# Substitutions in a nanobody against RaiA

The target was the bacterial ribosome-associated translation inhibitor RaiA.

Target sequence: MKLTITSRHFKAGEELESLVREALEHVRSFHDGVIGADVVLERANNACSAEFVLKLNGKTLVAKETAEDFFKAIHGAREALVRQIRKLKTKEQRWER

Starting nanobody, numbered sequentially along the chain: QVQLVESGGRLVQTGGSLRLSCAASGDTSRVLAYGWFRQAPGKEREFVAAINVKDGSTYYADSVAGRFTISRDNAKNTVALQMNSLKPEDTAIYYCAALSLTRTGNTAFYWGQGTQVTVSS

The predicted pose of the binder on its target:
């Protein structure tokens, strides 16, 4: 899986990169077709945000969460992607029939 | 600055339980979240669990969800990790971490020295 992590106006470090990788491995367990992700982390306006742009074959899923800390922001974005994947897989099953 | 001291790591049997503790001192007023990370030999350090200081929300890695519980005692400035149903794969050095604001409004991680947990088969 191809992963790009960008941090805006701060240095993310190994800690946040590890957290992002864990989140993406969680998301991948829900769909075999994940080919990559672009993740943007930002600390601004007294808030932490995480934006995940998840790439599947021919589709892109986007989740952005803003929270008090990066654990919460990344977790929220991860859960939003899982919800989108579950909706996508339900549609795929219907069309395959 | 935040200082973190872990304790409680030891040898346990598969299926056993263990409670880790982390004492936080120094300028803890800027801490946004506390967490636990672990590192097994030859592997990268990985996220285990975190707790938000403001609202107490908890977050877990998939590999530990349902087995581990992170908690915080605000009065004692301690963070705990209750580990149940331990597996050999849980063998690692466990690090307490604090995600804190810097004076410039950025964030920084502070780390303890780590405590060894070994789960025998």
């Amino acid at each position: 899986m191809k992963l790009t992590i960008t941090s805006r106006h701060f240095k993310a470090g190994e800690e946040l990169e590890s957290l992002v990788r864990e989140a993406l491995e969680h998301v991948r367990s829900f769909h075999d077709g994940v080919i990559g992700a672009d993740v943007v982390l930002e600390r601004a306006n007294n808030a932490c945000s995480a934006e995940f742009v998840l790439k599947l074959n021919g589709k892109t899923l986007v989740a952005k969460e803003t929270a008090e800390d990066f654990f919460k922001a990344i977790h929220g974005a991860r859960e939003a992607l899982v919800r989108q994947i579950r909706k996508l897989k339900t549609k795929e099953q219907r069309w395959e029939r | 600055q935040v200082q973190l001291v872990e304790s409680g790591g030891r040898l346990v049997q598969t299926g056993g339980s263990l409670r880790l503790s982390c004492a936080a001192s120094g300028d803890t007023s800027r801490v946004l979240a506390y967490g636990w990370f672990r590192q097994a030999p030859g592997k990268e350090r990985e996220f285990v669990a975190a707790i938000n200081v403001k609202d107490g929300s908890t977050y877990y890695a998939d590999s530990v969800a349902g087995r581990f519980t992170i908690s915080r005692d605000n009065a004692k400035n301690t963070v705990a990790l209750q580990m149940n149903s331990l597996k050999p794969e849980d063998t690692a050095i466990y690090y307490c971490a604090a995600l804190s604001l810097t004076r410039t409004g950025n964030t920084a991680f502070y780390w303890g020295q780590g405590t060894q947990v070994t789960v025998s088969s």

All structures and outcomes here came from computational prediction, and none was measured in an experiment.

## Trial 1: T107->L/A108->K

In the binder's CDR3, T107 only grazed target R43 and F70, and A108 had no lasting contact. The takeaway for T107->L/A108->K was that predicted binding improved over the starting design, and both substitutions were kept. L107 settled against target R43 and F70, while K108 made no stable contact. Leucine's larger nonpolar surface probably suited the aromatic ring and the arginine's aliphatic stem, although it was not tested alone.

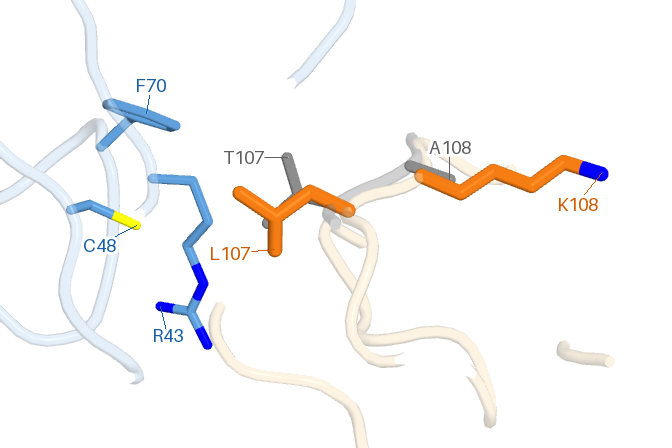
T107->L/A108->K near target R43, C48 and F70, with old side chains in gray, new ones in orange and target residues in blue. The close-ups each come from a single predicted structure, whose polar contacts are dashed; the text follows the consensus of the predictions, so the two can differ.

## Trial 2: A33->G/A50->P

Binder A33 in CDR1 lay against target D69 and F71, and A50 in CDR2 also met that ring. With A33->G/A50->P introduced, predicted affinity fell sharply, and the pair was dropped. G33 hardly reached target F71, P50 still touched it, and binder Y59 lost its packing with target K72. Removing a methyl group may have loosened the fit around F71, or proline may have distorted its strand.

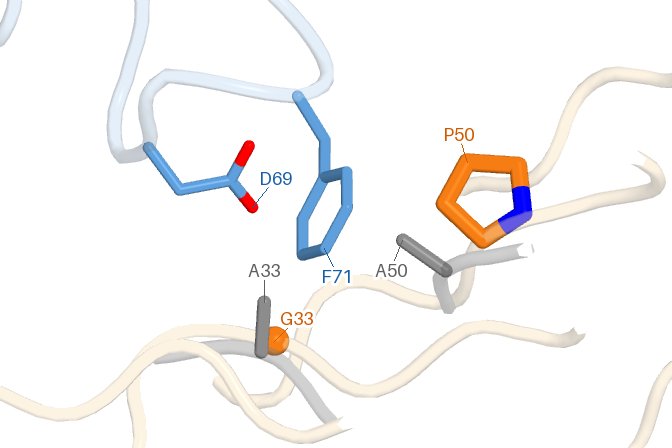
A33->G/A50->P beside target D69 and F71.

## Trial 3: L107->F

Binder L107 rested on target R43 and F70. L107->F was predicted to be strongly unfavorable for binding, so leucine stayed. The variant could not be placed reliably on the target, leaving its contacts unknown. A rigid aromatic ring may have been too bulky for a site that accommodated leucine.

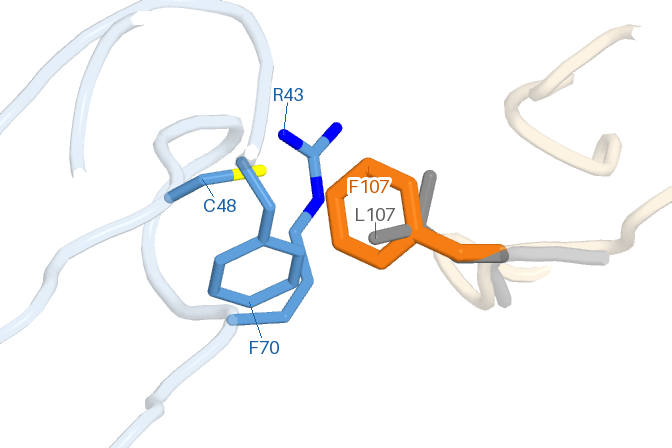
L107->F overlaid on the earlier design's pose, with target R43, C48 and F70.

## Trial 4: D55->Q/L107->V

In CDR2, D55 formed a salt bridge with target K72 but sat near the like charge of target E68. Binder L107 contacted target R43 and F70. For D55->Q/L107->V, the takeaway was a large deterioration in predicted binding, and neither substitution was kept.

The binder shifted, leaving Q55 just brushing target E68. V107 met target F10, L16 and F70 and made a backbone hydrogen bond with K11. Binder F47 lost target L19 and F71, and binder N52 lost its hydrogen bond to target D69. With gains as well as losses, the contacts did not clearly explain the drop.

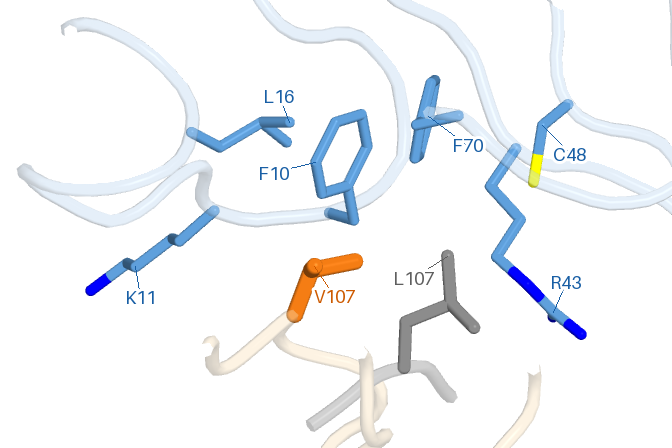
L107->V among target F10, K11, L16, R43 and F70.

## Trial 5: S57->N/L101->M/F109->V

S57 in CDR2 skimmed target K72. In CDR3, L101 skimmed target R43, and F109 lay against target E15, L16 and F71. With S57->N/L101->M/F109->V introduced, modelled affinity rose, making this the best design so far.

N57 remained marginal, M101 leaned on target R43, and V109 kept the phenylalanine's partners. The pose shifted, bringing framework F37 onto target L19 and framework R45 into a salt bridge with target E22, while binder D55 lost its bridge to target K72. A smaller residue at 109 may have let the framework settle against the target helix, but no substitution was isolated.

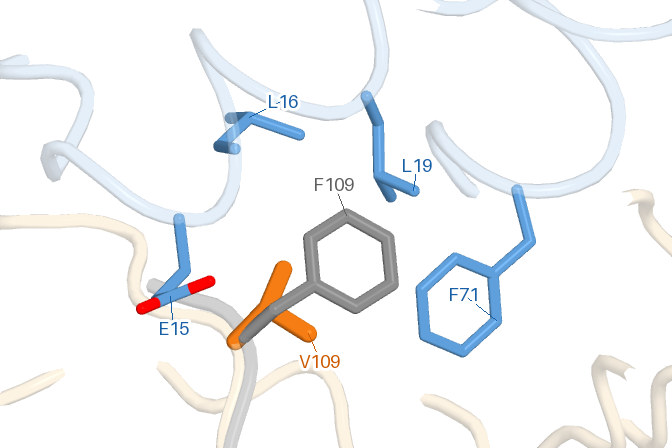
F109->V with target E15, L16, L19 and F71, the old binder overlaid on the new pose.

## Trial 6: Y34->W/Y59->S

Y34 in CDR1 made only glancing contact with target F71, whereas Y59 in CDR2 lay across target K72 and H75. Y34->W/Y59->S was unfavorable for predicted binding and was discarded. W34 stayed peripheral, and S59 reached target K72 but not H75. Losing the tyrosine ring's cover over that helix was a plausible cause, though the tryptophan could have contributed.

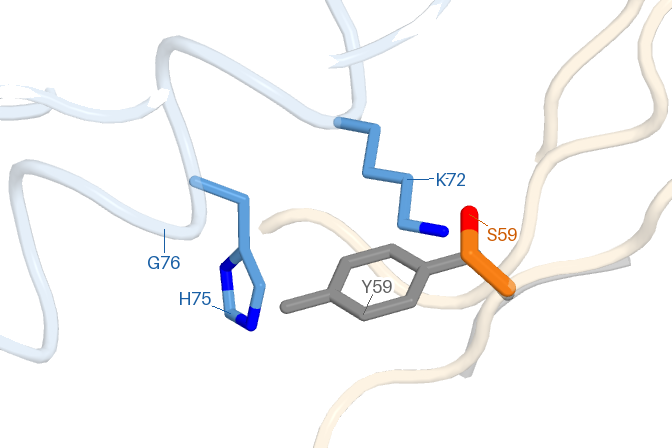
Y59->S beside target K72, H75 and G76.

## Trial 7: D55->Q/V109->L

Binder D55, now without its salt bridge, still sat near the negative charge of target E68, and binder V109 touched target E15, L16 and F71. The takeaway for D55->Q/V109->L was better computed binding, and both were carried forward. Q55 lightly touched target E68, and L109 added target L19 to the valine's contacts. Relief of charge repulsion, a longer reach into the hydrophobic patch, or both could account for the gain.

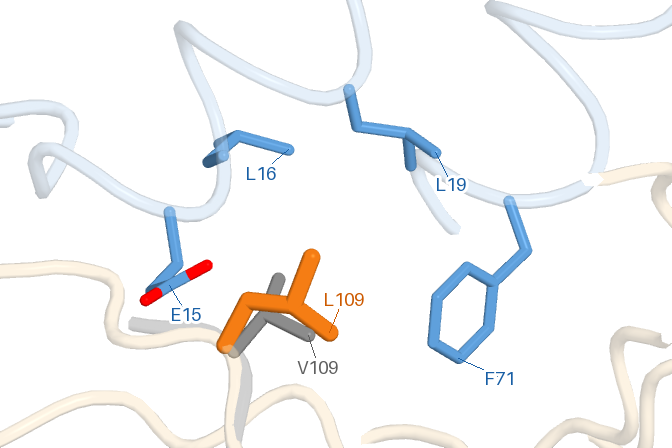
V109->L among target E15, L16, L19 and F71.

## Trial 8: L32->K/Y34->W/Q55->D

Binder L32, Y34 and Q55 had only faint contacts, with target R43, F71 and E68 respectively. With L32->K/Y34->W/Q55->D introduced, expected affinity fell steeply, and the best design so far stood. No dependable binding pose emerged. Lysine near target R43 and aspartate near target E68 would each have brought like charges together, although the effect of W34 could not be separated from theirs.

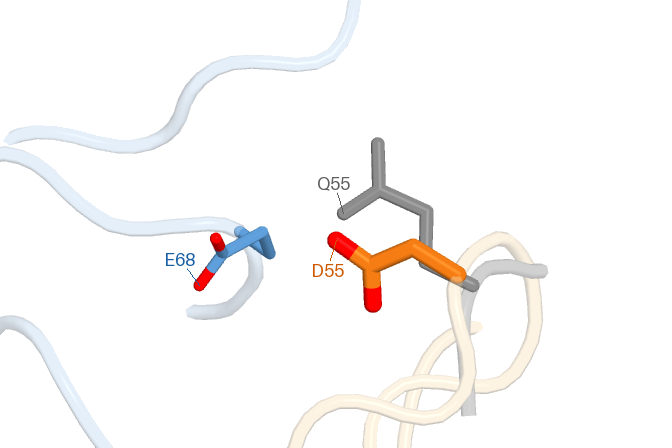
Q55->D near target E68, overlaid on the earlier design's pose.

## Trial 9: Q55->Y/L109->R

Binder Q55 grazed target E68, and binder L109 nestled among target E15, L16, L19 and F71. Q55->Y/L109->R was highly unfavorable for modelled binding and was not retained. The complex was too uncertain for contacts to be read. Burying arginine's charge among leucines and a phenylalanine was probably costly even with target E15 nearby, but the tyrosine may also have mattered.

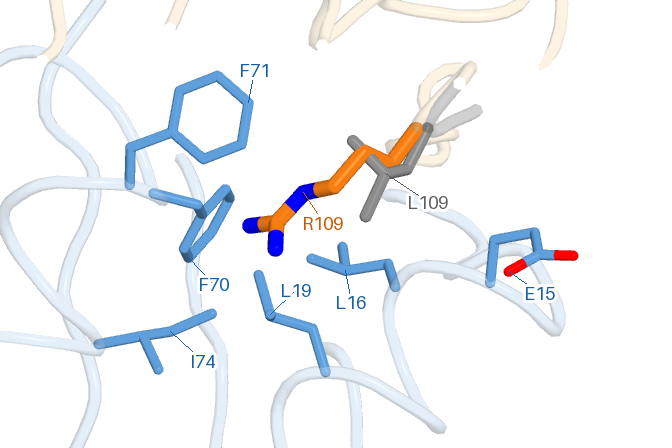
L109->R superimposed on the earlier design's pose, with target E15, L16, L19, F70, F71 and I74.

## Trial 10: N106->M

N106 in CDR3 rested against K11 in a target loop. For N106->M, the takeaway was improved predicted binding, and the variant became the best design so far. M106 kept the contact with target K11 and extended to G13. Its flexible, nonpolar side chain probably fitted along the lysine's stem and the exposed backbone at the glycine better than a short amide did.

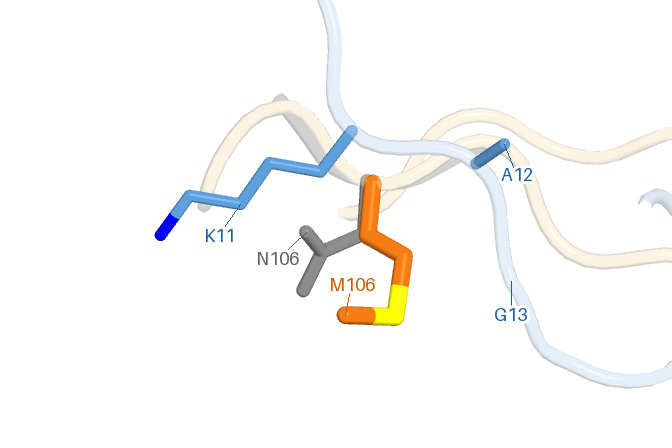
N106->M beside target K11, A12 and G13.

## Trial 11: L32->Y/L99->D

L32 in CDR1 brushed target R43, while L99 in CDR3 pressed against target F70 and F71. With L32->Y/L99->D introduced, computed affinity fell a long way, and both were dropped. Y32 remained marginal. D99 still touched target F71 and hydrogen-bonded to the backbone of F70, but it lay near the target's acidic D69. Repulsion and the cost of burying a carboxylate probably outweighed the new bond.

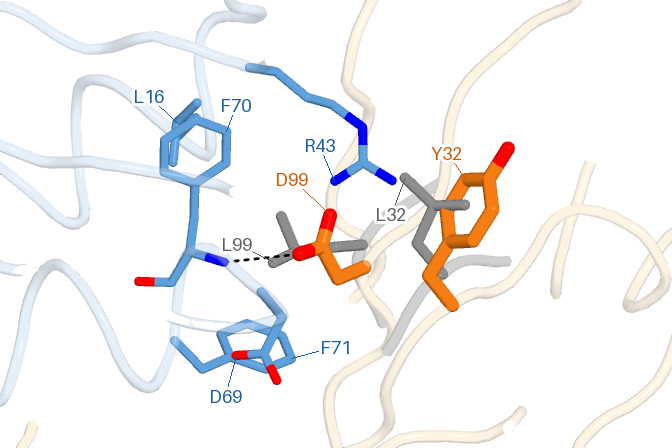
L32->Y/L99->D with target L16, R43, D69, F70 and F71.

## Trial 12: A33->R

Binder A33 sat against target D69 and F71. A33->R was predicted to be very unfavorable for binding, so alanine remained. Although arginine could in principle have paired with target D69, no trustworthy pose was found. The space beside target F71 was probably too tight for a long, charged side chain.

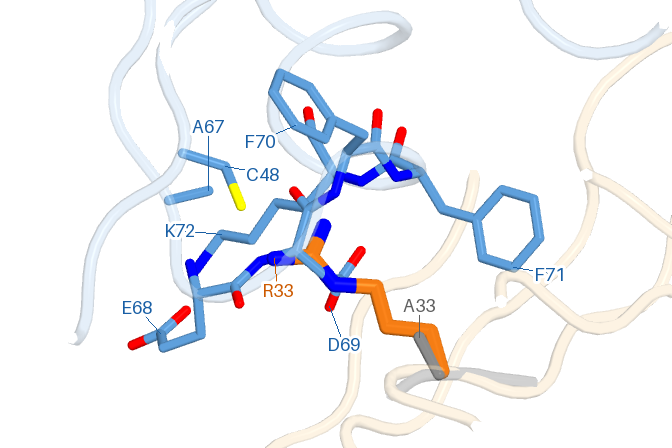
A33->R overlaid on the earlier design's pose, with target E68, D69, F70, F71 and K72.

## Trial 13: K54->R

K54 in CDR2 donated a hydrogen bond to target N46. The takeaway for K54->R was that predicted binding held about steady, and lysine was retained. R54 only skimmed target N46, and binder W111 lost contact with target L19. The similar outcome suggested that the lysine's hydrogen bond contributed little.

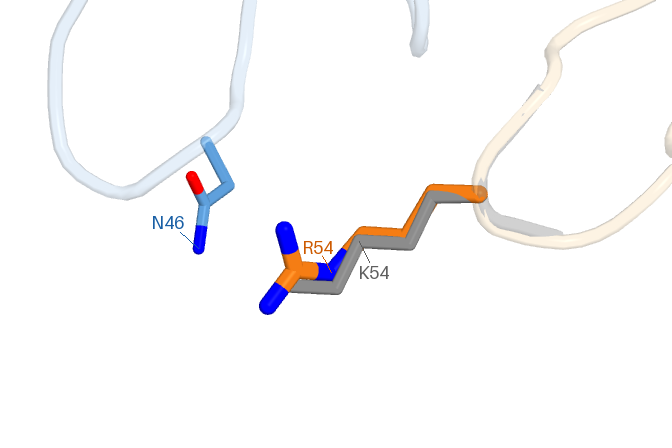
K54->R next to target N46.

## Trial 14: A33->W/Y34->M/L99->I

Binder A33 contacted target D69 and F71, binder Y34 grazed F71, and binder L99 lay on target F70 and F71. With A33->W/Y34->M/L99->I introduced, modelled affinity dropped sharply, and the set was discarded. The binder's placement became unreliable. Crowding by tryptophan would fit the result for arginine at 33, but all three substitutions bordered the same target ring and any could have contributed.

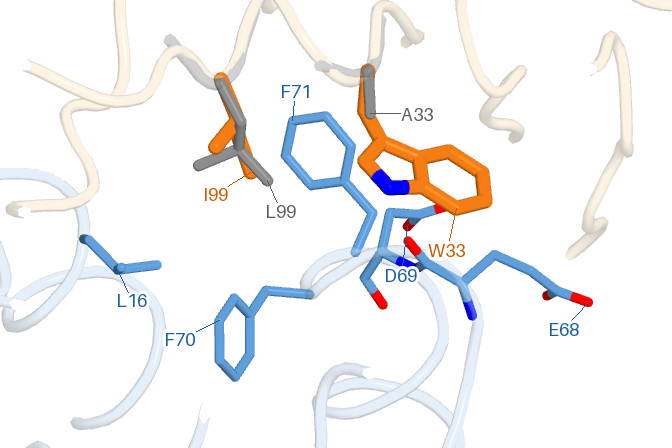
A33->W/L99->I superimposed on the earlier design's pose, with target L16, E68, D69, F70 and F71.

## Trial 15: Q55->D/M106->D

Binder Q55 lay just within reach of target E68, and binder M106 covered target K11 and G13. Q55->D/M106->D was strongly unfavorable for computed binding and was not kept. No clear pose was obtained. D55 may have restored repulsion with target E68, while D106 gave up methionine's nonpolar surface, and any attraction to target K11 was apparently not enough to compensate.

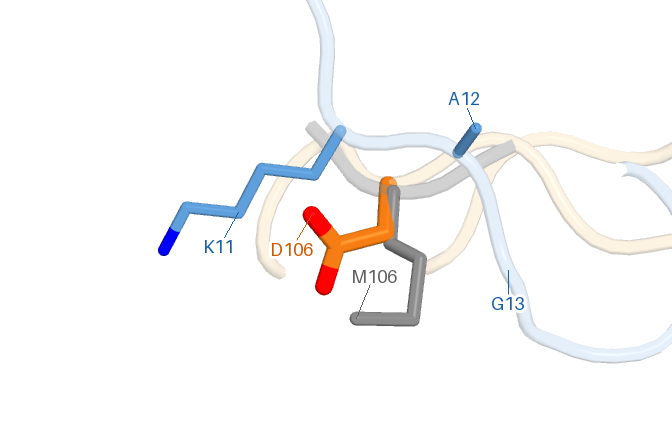
M106->D overlaid on the earlier design's pose, with target K11, A12 and G13.

## Trial 16: M106->R

Binder M106, lying along target K11 and G13, was now changed alone. For M106->R, the takeaway was much weaker predicted binding, so methionine stayed. The new contacts could not be assigned with confidence. Arginine is also long and flexible, which pointed to its positive charge beside target K11 as a likely problem.

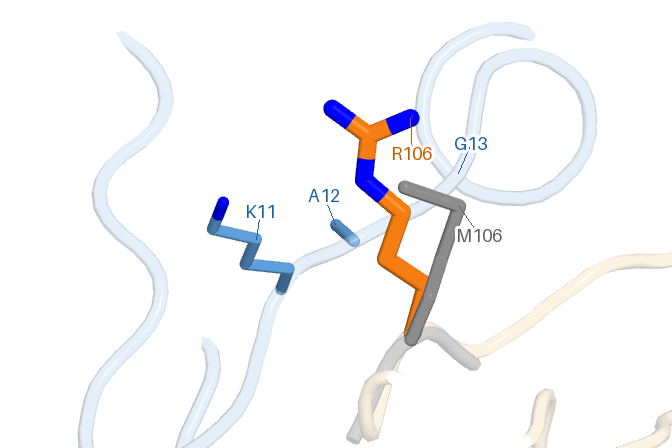
M106->R near target K11, A12 and G13.

## Trial 17: G105->R

G105 in CDR3 shared a backbone-to-backbone hydrogen bond with target K11. With G105->R introduced, expected affinity held roughly steady, and glycine was kept. R105 preserved that bond and added one to the backbone of target H9, while binder M101 traded target R43 for F10. This position seemed to work mainly through its backbone.

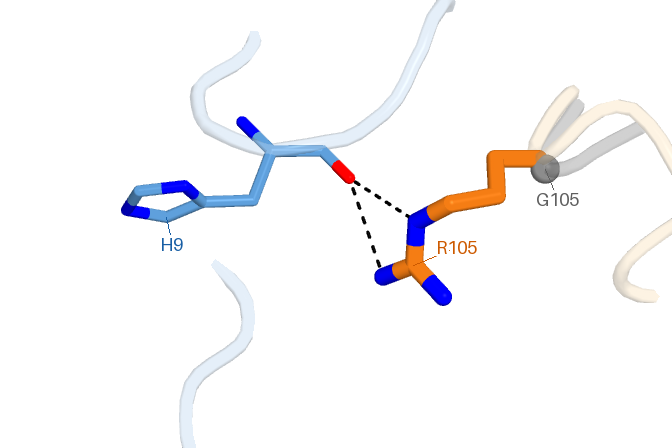
G105->R beside target H9.

## Trial 18: N52->S/M106->R/L109->Y

N52 in CDR2 touched target E68, binder M106 met target K11 and G13, and binder L109 sat among target E15, L16, L19 and F71. N52->S/M106->R/L109->Y was predicted to be highly unfavorable for binding and was dropped. No reliable complex emerged. M106->R had been very damaging alone and might have sufficed here, so the other two substitutions could not be judged.

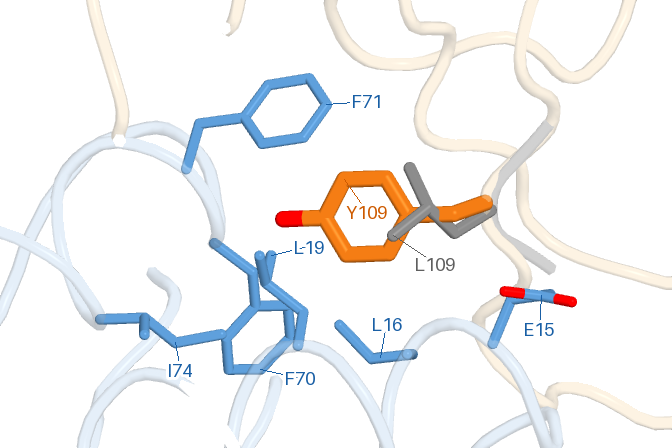
L109->Y overlaid on the earlier design's pose, with target E15, L16, L19, F70, F71 and I74.

## The final design and what the predictions favored

The best design overall came from trial 10 and was predicted to bind far better than the start, with a confidently modelled interface. It carried D55->Q/S57->N/L101->M/N106->M/T107->L/A108->K/F109->L.

Final sequence: QVQLVESGGRLVQTGGSLRLSCAASGDTSRVLAYGWFRQAPGKEREFVAAINVKQGNTYYADSVAGRFTISRDNAKNTVALQMNSLKPEDTAIYYCAALSMTRTGMLKLYWGQGTQVTVSS

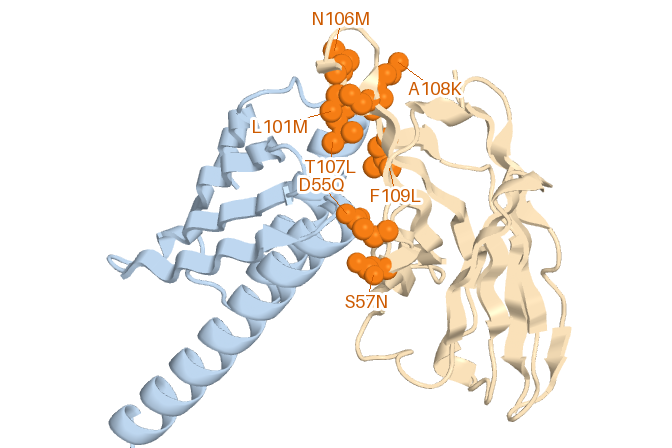
The whole final complex, with the target in pale blue, the binder in pale orange and side chains that differ from the start as orange spheres.

The predictions favored a close, nonpolar fit around target F71 and neighboring F70, L16 and L19. Binder A33, A50 and A97 offered small side chains to the F71 ring, while F37 and the leucines at 99, 107 and 109 covered the wider patch. Along the target's K11 to G13 loop, the predictions favored methionine at binder position 106, flanked by backbone hydrogen bonds from 105 and 107. At the rim, the best design had binder Y59 over target K72 and H75, binder M101 on target R43, binder R45 paired with target E22, and a neutral Q55 near target E68, though none of these was tested alone.

On the binder, the predictions argued against bulk at 33, phenylalanine at 107 and arginine at 106. Combined substitutions also cast doubt on charge at 99 or 109 and, in the final pose, on aspartate at 55 or 106. Overall, they favored small residues against target F71, with medium-sized, nonpolar side chains around them.